# Editing a minibinder against a UspA domain-containing protein

The binder covers a patch of strand, helix and loop on a UspA domain-containing protein from Araucaria cunninghamii. It is an 85-residue minibinder, and one of its strands lies alongside a strand of the target.

Target sequence: MAGSSVGAAKTIMVAVDESEESMNALQWALDNLLTQNNDQHIIVMHAEVPASSKVGLGGQAVASSGHRVLEIAERSENLITQRVLARAREISDKRNVTVDFKVTVGEARYAICEAANKMGVDVLVVGSHGHGALKRAVVGSVSEHCTRRCKCRVMVIKKPYH

Starting binder: MKVIVRHRGQELVFYMTFIYEDGRSYHYEVKDENGETLGRFVYRPKDGPPVPPNPPPRVVDELAAKLLAEVFNVDLSDVRVEPDQ

This is the structural model for those sequences.
Amino acid sequence: MAGSSVGAAKTIMVAVDESEESMNALQWALDNLLTQNNDQHIIVMHAEVPASSKVGLGGQAVASSGHRVLEIAERSENLITQRVLARAREISDKRNVTVDFKVTVGEARYAICEAANKMGVDVLVVGSHGHGALKRAVVGSVSEHCTRRCKCRVMVIKKPYH
Amino acid sequence: MKVIVRHRGQELVFYMTFIYEDGRSYHYEVKDENGETLGRFVYRPKDGPPVPPNPPPRVVDELAAKLLAEVFNVDLSDVRVEPDQ
């Protein structure tokens, strides 16, 4: 019980997607929030868009070959998830930080917030922008929703990369 | 306000500006030691009544210190606030 295990461990969740902003937030969290005692549980969470929610992208084609369009959408999301997790792993490995990688399926702003609340996360870290729904709406729907609805402390990291 | 956090034997400097409260949470804009925008940090008290409007400056400063102590997982005595003049 000596050392790192005295008292309650802090749980920090970092939401990531393909965006540079989310990976910058991860880097910042790992560089700045960890203590020397390894008394924190770090969760890197990615919300994978359900393949069915992408069915409308092709519009008319869905009606005539629905399962093939769904297969393509599923493969695309799996590749995105693999790429996101691989990049996040590279970031954590460079820092010798053990991270718990988790994937949830759903609309990111709701899925991330619900996961943070359900898991009793103490701190949620998000980027200012993420995988947006609309190009011109780069307003960070995850950050806006989580700052209003999450029951934990929320840190929105806006620091640019350059 | 300037907020200084002792963390892992170092002093980290943040400049925090209270933006608003929304009945549940306190929202701060945060800049790094060079004055460049770092992000937005949100403090939500876990229990208690809704946040009253127009919190006095002392409350704003105290909650900023508590927020950083909790986020950095340090004792409150390791966080120092230098209020605006």
């Amino acid at each position: 019980m000596a050392g790192s295990s005295v008292g309650a461990a802090k749980t920090i969740m970092v939401a990531v997607d393909e965006s540079e902003e989310s990976m910058n937030a991860l880097q910042w969290a790992l560089d700045n929030l960890l203590t020397q005692n390894n008394d924190q549980h770090i969760i890197v969470m990615h919300a994978e868009v359900p393949a069915s929610s992408k069915v409308g992208l092709g519009g008319q084609a869905v009606a005539s070959s629905g399962h093939r369009v769904l297969e393509i959408a599923e493969r695309s999301e799996n590749l995105i998830t693999q790429r996101v997790l691989a990049r996040a792993r590279e970031i954590s490995d460079k820092r010798n930080v053990t991270v718990d990688f988790k994937v949830t399926v759903g609309e990111a702003r709701y899925a991330i917030c619900e996961a943070a609340n359900k898991m009793g996360v103490d701190v949620l870290v998000v980027g200012s922008h993420g995988h947006g729904a609309l190009k011109r709406a780069v307003v960070g729907s995850v950050s806006e929703h989580c700052t209003r609805r999450c029951k934990c402390r929320v840190m929105v990291i806006k620091k640019p990369y350059h | 306000m300037k907020v200084i956090v002792r963390h892992r034997g170092q002093e980290l400097v943040f400049y925090m500006t209270f933006i608003y409260e929304d009945g549940r949470s306190y929202h701060y804009e945060v800049k790094d030691e060079n004055g460049e925008t770092l992000g937005r940090f949100v403090y939500r008290p876990k229990d208690g009544p809704p946040v009253p409007p127009n919190p006095p400056p002392r409350v704003v400063d105290e909650l900023a210190a508590k927020l950083l102590a909790e986020v950095f997982n340090v004792d409150l005595s390791d966080v120092r606030v230098e209020p605006d003049q």

All structures and binding outcomes here come from computed models rather than measurements. Each round edits the current lead, the best design so far, and is judged against it.

## Round 1: N73E

Binder loop residue N73 touches target K10 and hydrogen-bonds to target D39. Does N73E hurt binding?

Prediction: Yes, badly. No reliable binding position emerges. Glutamate cannot donate a hydrogen bond as asparagine does, and its charge probably repels D39.

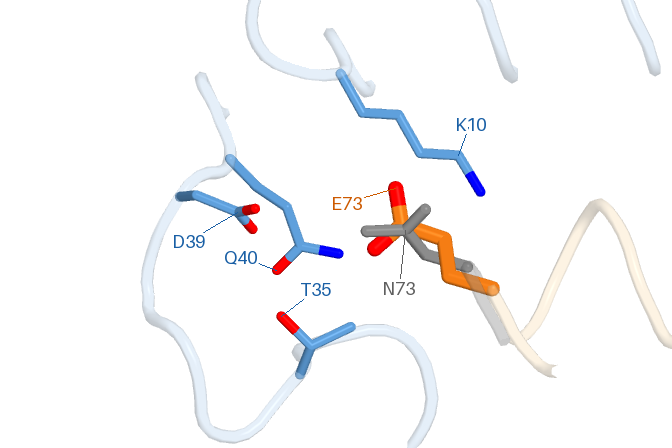
N73E near target K10, T35, D39 and Q40, with the old side chain gray, the new one orange and target residues blue. In every panel, a dashed line is a polar contact in that particular model; the text goes by what most predictions agree on, which may be fewer bonds.

## Round 2: R44W

Binder loop residue R44 hydrogen-bonds to the backbone of target R148 and C150 and rests against C150 and K151. What does R44W do to complex formation?

Prediction: It disfavours it. Tryptophan keeps the K151 contact and makes a backbone hydrogen bond to target R153, but both original bonds vanish, and binder K46 loses touch with R153. A rigid ring probably cannot replace arginine's long reach and multiple hydrogen-bond donors.

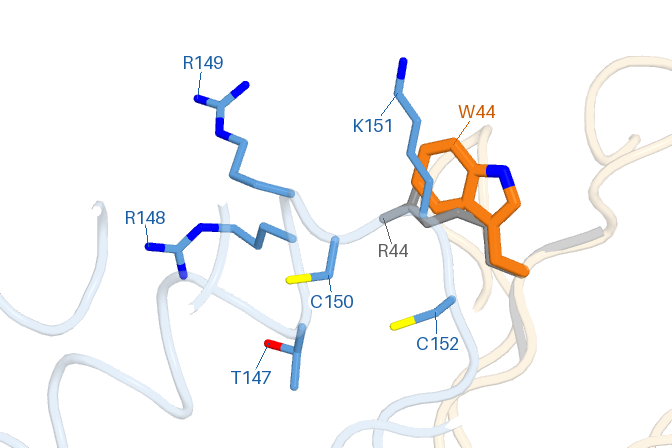
R44W beside target residues T147 through C152.

## Round 3: R24K and R40K

Binder loop residue R24 has no lasting target contact. Binder strand residue R40 pairs backbone to backbone with target V156, its charge near the similarly positive target K158. Are R24K and R40K likely to reinforce the interaction?

Prediction: No, they severely undermine it. The complex cannot be modelled with confidence. Both edits preserve charge, so the contacts offer no explanation, and neither edit can be singled out.

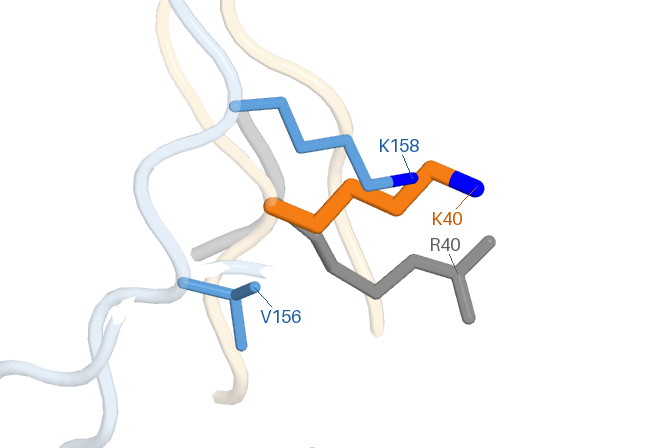
R40K overlaid on the current lead's pose, near target V156 and K158.

## Round 4: R44Y

Binder R44 still reaches the backbone of target R148 and C150. Suppose your supervisor asks you to check: is the R44Y version a better binder than the current lead?

Prediction: No, it is far poorer. The model finds no dependable placement. As with tryptophan, an aromatic ring seems a poor substitute for arginine's hydrogen bonding, though why tyrosine fares worse is unclear.

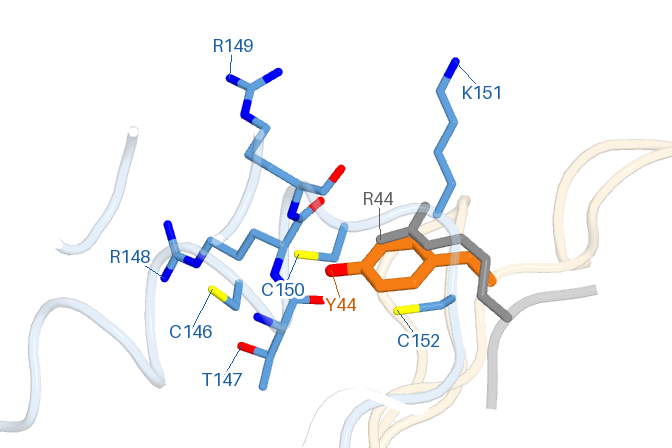
R44Y overlaid on the current lead's pose, beside target residues C146 through C152.

## Round 5: F41Q

F41, on the binder's pairing strand, lies against target M155 and I157. Is F41Q worth making?

Prediction: Probably not; binding is expected to fall sharply. No convincing complex forms in the model. The two target side chains are hydrophobic, and a polar amide likely covers them much less effectively than a phenyl ring.

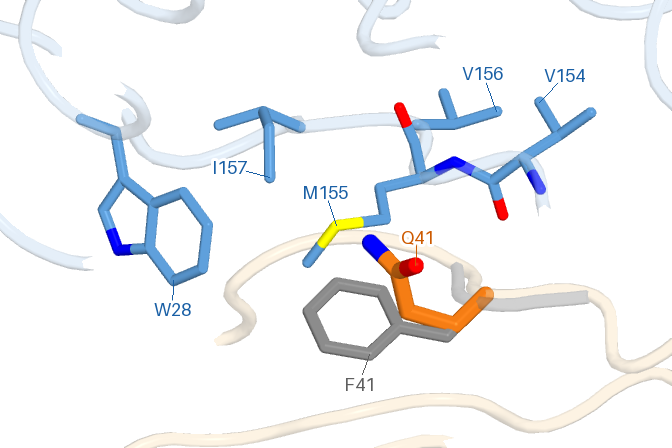
F41Q overlaid on the current lead's pose, near target W28 and V154 through I157.

## Round 6: R40H

Binder R40 bonds through its backbone to target V156 and sits close to target K158. Which way does affinity move with R40H?

Prediction: Upward. Histidine keeps the backbone bond, and the pairing of like charges with K158 disappears. Being shorter and mostly neutral, it plausibly relieves a repulsion that arginine or lysine would impose. R40H joins the current lead.

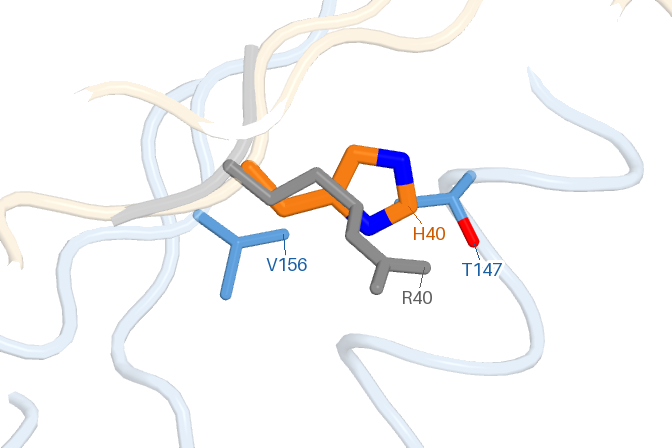
R40H with target T147 and V156.

## Round 7: L38F and V71K

Binder strand residue L38 touches target W28 and pairs with the backbone of target K158. Binder helix residue V71 nestles against target V123, R153 and M155. Do L38F and V71K hurt binding?

Prediction: Yes, severely. The binder's placement becomes uncertain. Lysine would bring a positive charge onto a largely hydrophobic spot beside R153, while phenylalanine might crowd W28. Either edit, or both, could be responsible.

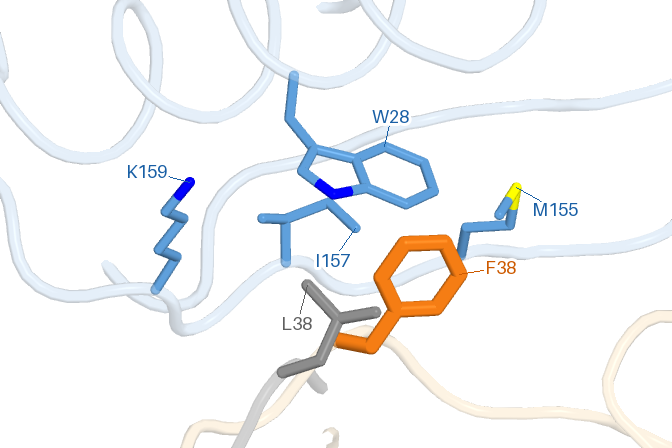
L38F overlaid on the current lead's pose, near target W28, M155, I157 and K159.

## Round 8: R8I

Binder loop residue R8 leans on target T35 and Q36. How does R8I affect complex formation?

Prediction: It leaves it essentially unaffected. Isoleucine keeps the T35 contact and gives up Q36, suggesting that neither the charge nor the Q36 contact contributes much. The current lead keeps R8.

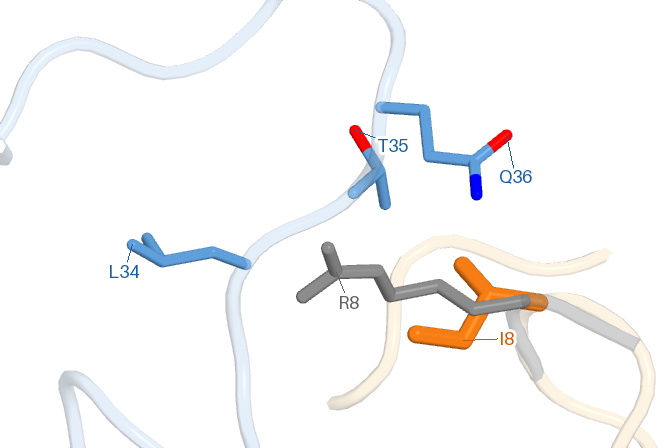
R8I next to target L34, T35 and Q36.

## Round 9: R8K and L68M

Binder R8 touches target T35 and Q36, while binder helix residue L68 makes no persistent target contact. Are R8K and L68M likely to reinforce the interaction?

Prediction: Yes, it is likely reinforced. K8 keeps both contacts and adds a hydrogen bond to the backbone of target L34. M68 has no steady target contact either. Elsewhere, binder F72 gains contact with target W28, and binder K46 loses its salt bridge to target D122.

The new bond may help, or methionine may adjust how the helix sits, but the two effects cannot be separated. Both edits are carried forward.

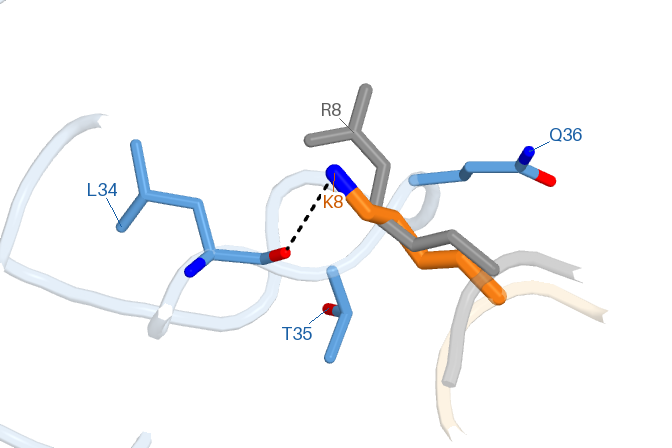
R8K next to target L34, T35 and Q36.

## Round 10: F41Q and V42T

Binder F41 covers target M155 and I157. Its neighbour V42 touches target T147 and V154 and pairs with the V154 backbone. Would you tell your supervisor that the version with F41Q and V42T binds better than the current lead?

Prediction: No, it binds far more poorly. No trustworthy bound arrangement appears. F41Q alone has a similar effect in round 5 and could account for this. Threonine does not rescue it, but its own effect is unknown.

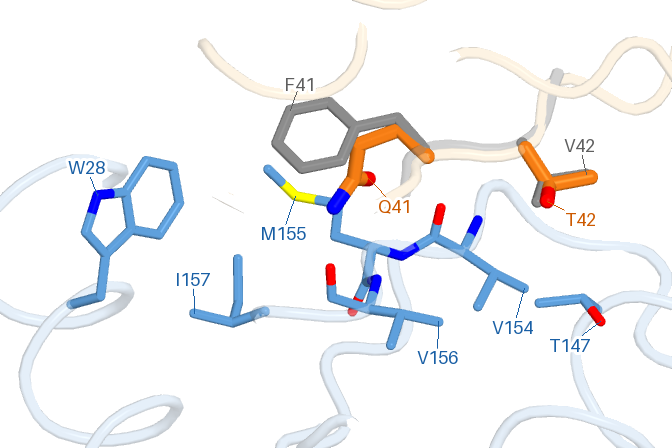
F41Q and V42T overlaid on the current lead's pose, near target W28, T147 and V154 through I157.

## Round 11: F41V

Binder F41 spans the side chains of target M155 and I157. Is F41V worth a try?

Prediction: Probably not; a large drop in binding is expected. The model cannot settle on a complex. Valine is hydrophobic and suits strands, but is probably too small. Together with glutamine, it suggests that this position needs both bulk and a nonpolar surface.

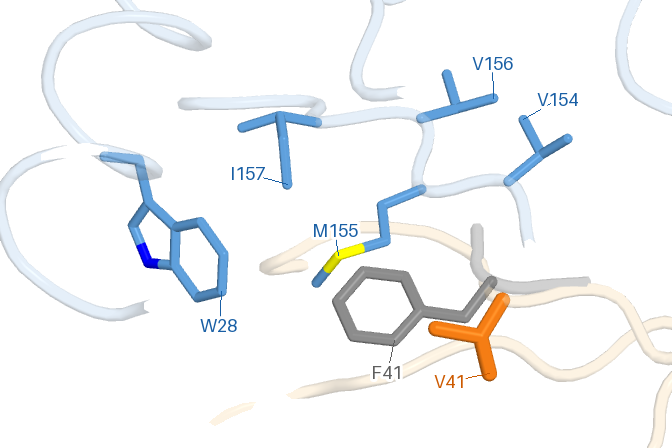
F41V overlaid on the current lead's pose, near target W28 and V154 through I157.

## Round 12: L67Q

Binder helix residue L67 rests against target R153. In which direction does L67Q move affinity?

Prediction: Steeply downward. Glutamine only grazes target R153 and V154, and the binder shifts position. Binder V71 loses contact with R153, and binder R44 loses a backbone hydrogen bond to it. Although arginine is charged, its stem is hydrocarbon, which likely suits a nonpolar neighbour better.

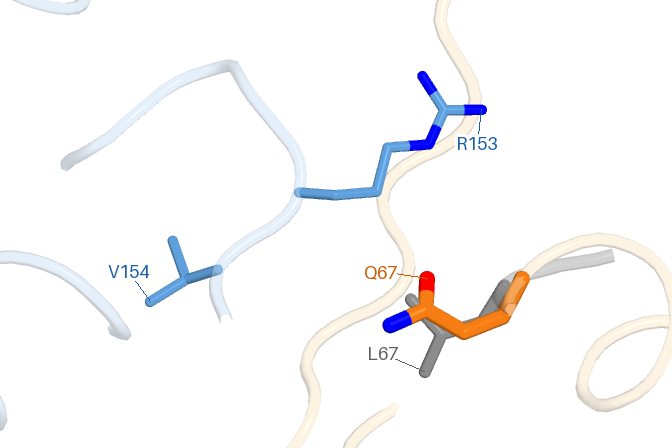
L67Q beside target R153 and V154.

## Round 13: V42F and V71K

Binder V42 sits against target T147 and V154, and binder V71 against target V123, R153 and M155. Do V42F and V71K harm binding?

Prediction: Yes, greatly. No credible pose is found. Phenylalanine may be too large to let the strands pair, and lysine again puts a charge near R153. V71K appears in two such pairs, which makes it suspect without isolating it.

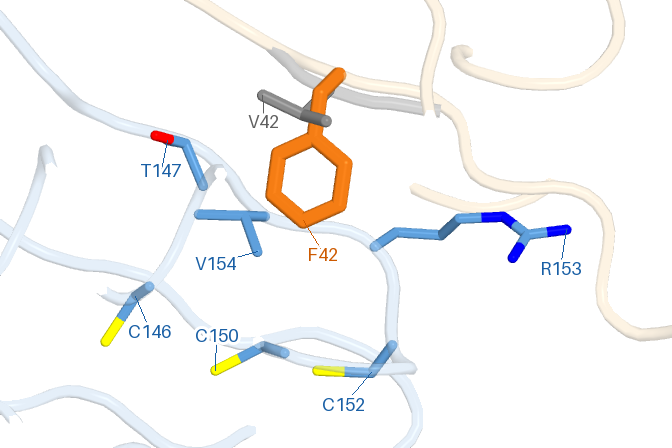
V42F overlaid on the current lead's pose, near target C146, T147, C150, C152, R153 and V154.

## Round 14: L67W

Binder L67 has target R153 as its one steady partner. What is the outcome of L67W for complex formation?

Prediction: Complex formation is disfavoured. Tryptophan touches both R153 and target M155, but binder V71 loses R153, and binder R44 loses hydrogen bonds involving target R148 and R153.

There are gains too: binder E29 forms a salt bridge with target K158, R44 bonds to the backbone of target T147, and binder N73 touches target T35. The large double ring may disturb the fit by more than these repay.

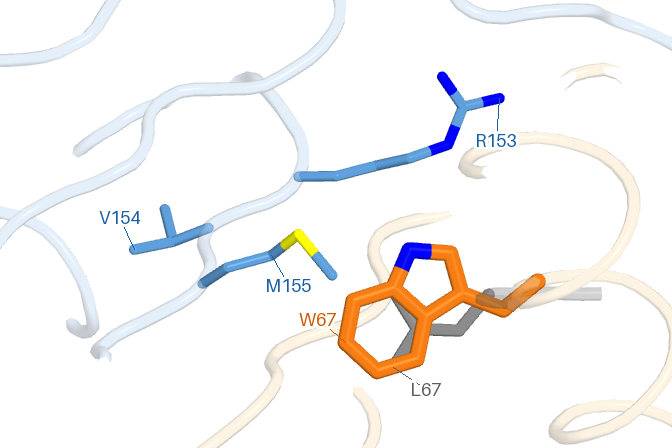
L67W beside target R153, V154 and M155.

## Round 15: L67F

Binder L67 lies against target R153 in the current lead. Is L67F likely to reinforce the interaction?

Prediction: Yes, it likely does. Phenylalanine keeps the R153 contact. Binder H7 gains a hydrogen bond to the backbone of target N32, while binder E70 touches target G7 and pairs with the backbone of target A9. Binder N73 loses target K10.

Binder R44 drops the same two bonds as with tryptophan, so their loss cannot by itself explain round 14. A single ring may offer R153 a broad nonpolar face without tryptophan's bulk. L67F enters the current lead.

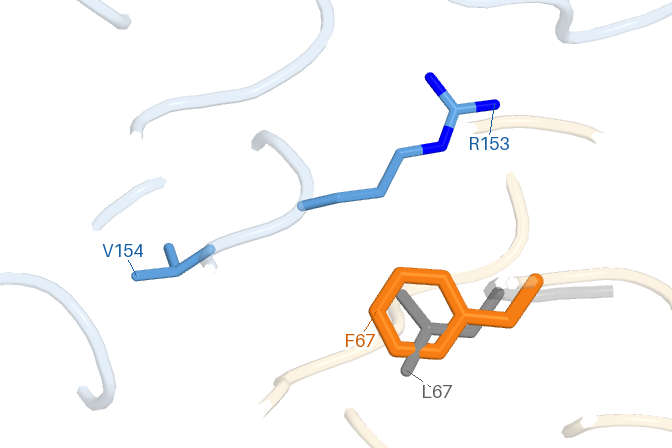
L67F beside target R153 and V154.

## Round 16: K8N and V71I

Binder K8 bonds to the backbone of target L34 and touches T35 and Q36. Binder V71 now contacts target V123 and M155. Your supervisor wants to know: does the version with K8N and V71I bind better than the current lead?

Prediction: No, they are on par. N8 reproduces lysine's contacts, while I71 keeps M155 but loses V123. Binder N73 regains its hydrogen bond to target D39, and binder F72 loses target W28. These small changes may offset one another. Neither edit is kept.

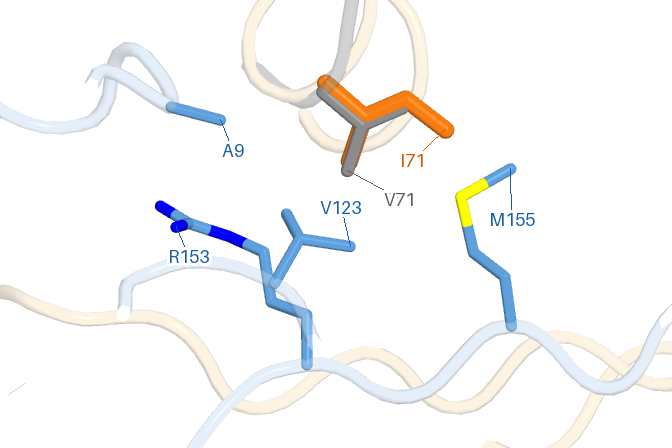
V71I among target A9, V123, R153 and M155.

## What this target wants

The best design overall carries R8K, R40H, L67F and L68M. It is predicted to bind far better than the starting binder, with a confidently modelled interface.

Final binder: MKVIVRHKGQELVFYMTFIYEDGRSYHYEVKDENGETLGHFVYRPKDGPPVPPNPPPRVVDELAAKFMAEVFNVDLSDVRVEPDQ

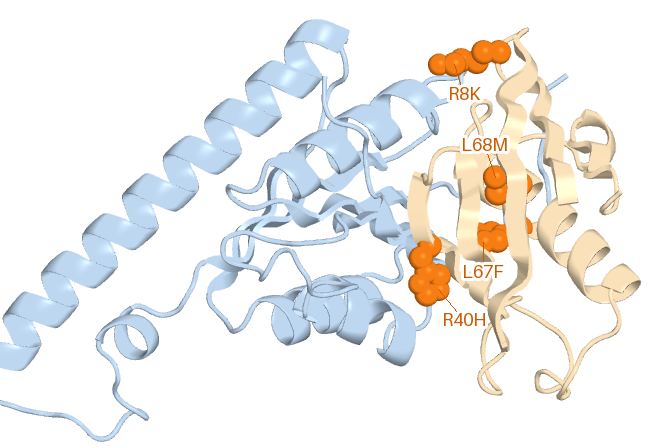
The final complex, with the target pale blue, the binder pale orange and side chains that differ from the start as orange spheres.

The predictions favour a binder strand whose residues L38, H40 and V42 pair with the backbone of target K158, V156 and V154. Along it, they favour a large hydrophobic side chain at 41 over target M155 and I157, and mostly neutral histidine over arginine at 40. Just beyond it, arginine at 44 reaches the target backbone at C150.

On the binder helix, they favour phenylalanine at 67 against target R153, which also forms a salt bridge with binder E70. Valine at 71 covers target M155, with isoleucine apparently tolerated, and binder F72 rests on target W28, N32 and L33. Binder position 8 is comparatively forgiving.

The predictions argue against glutamine or valine at 41, tryptophan or tyrosine at 44, glutamine or tryptophan at 67, and glutamate at 73. Lysine at 40 or 71 and phenylalanine at 38 or 42 also deserve caution, though the evidence against them comes only from paired edits.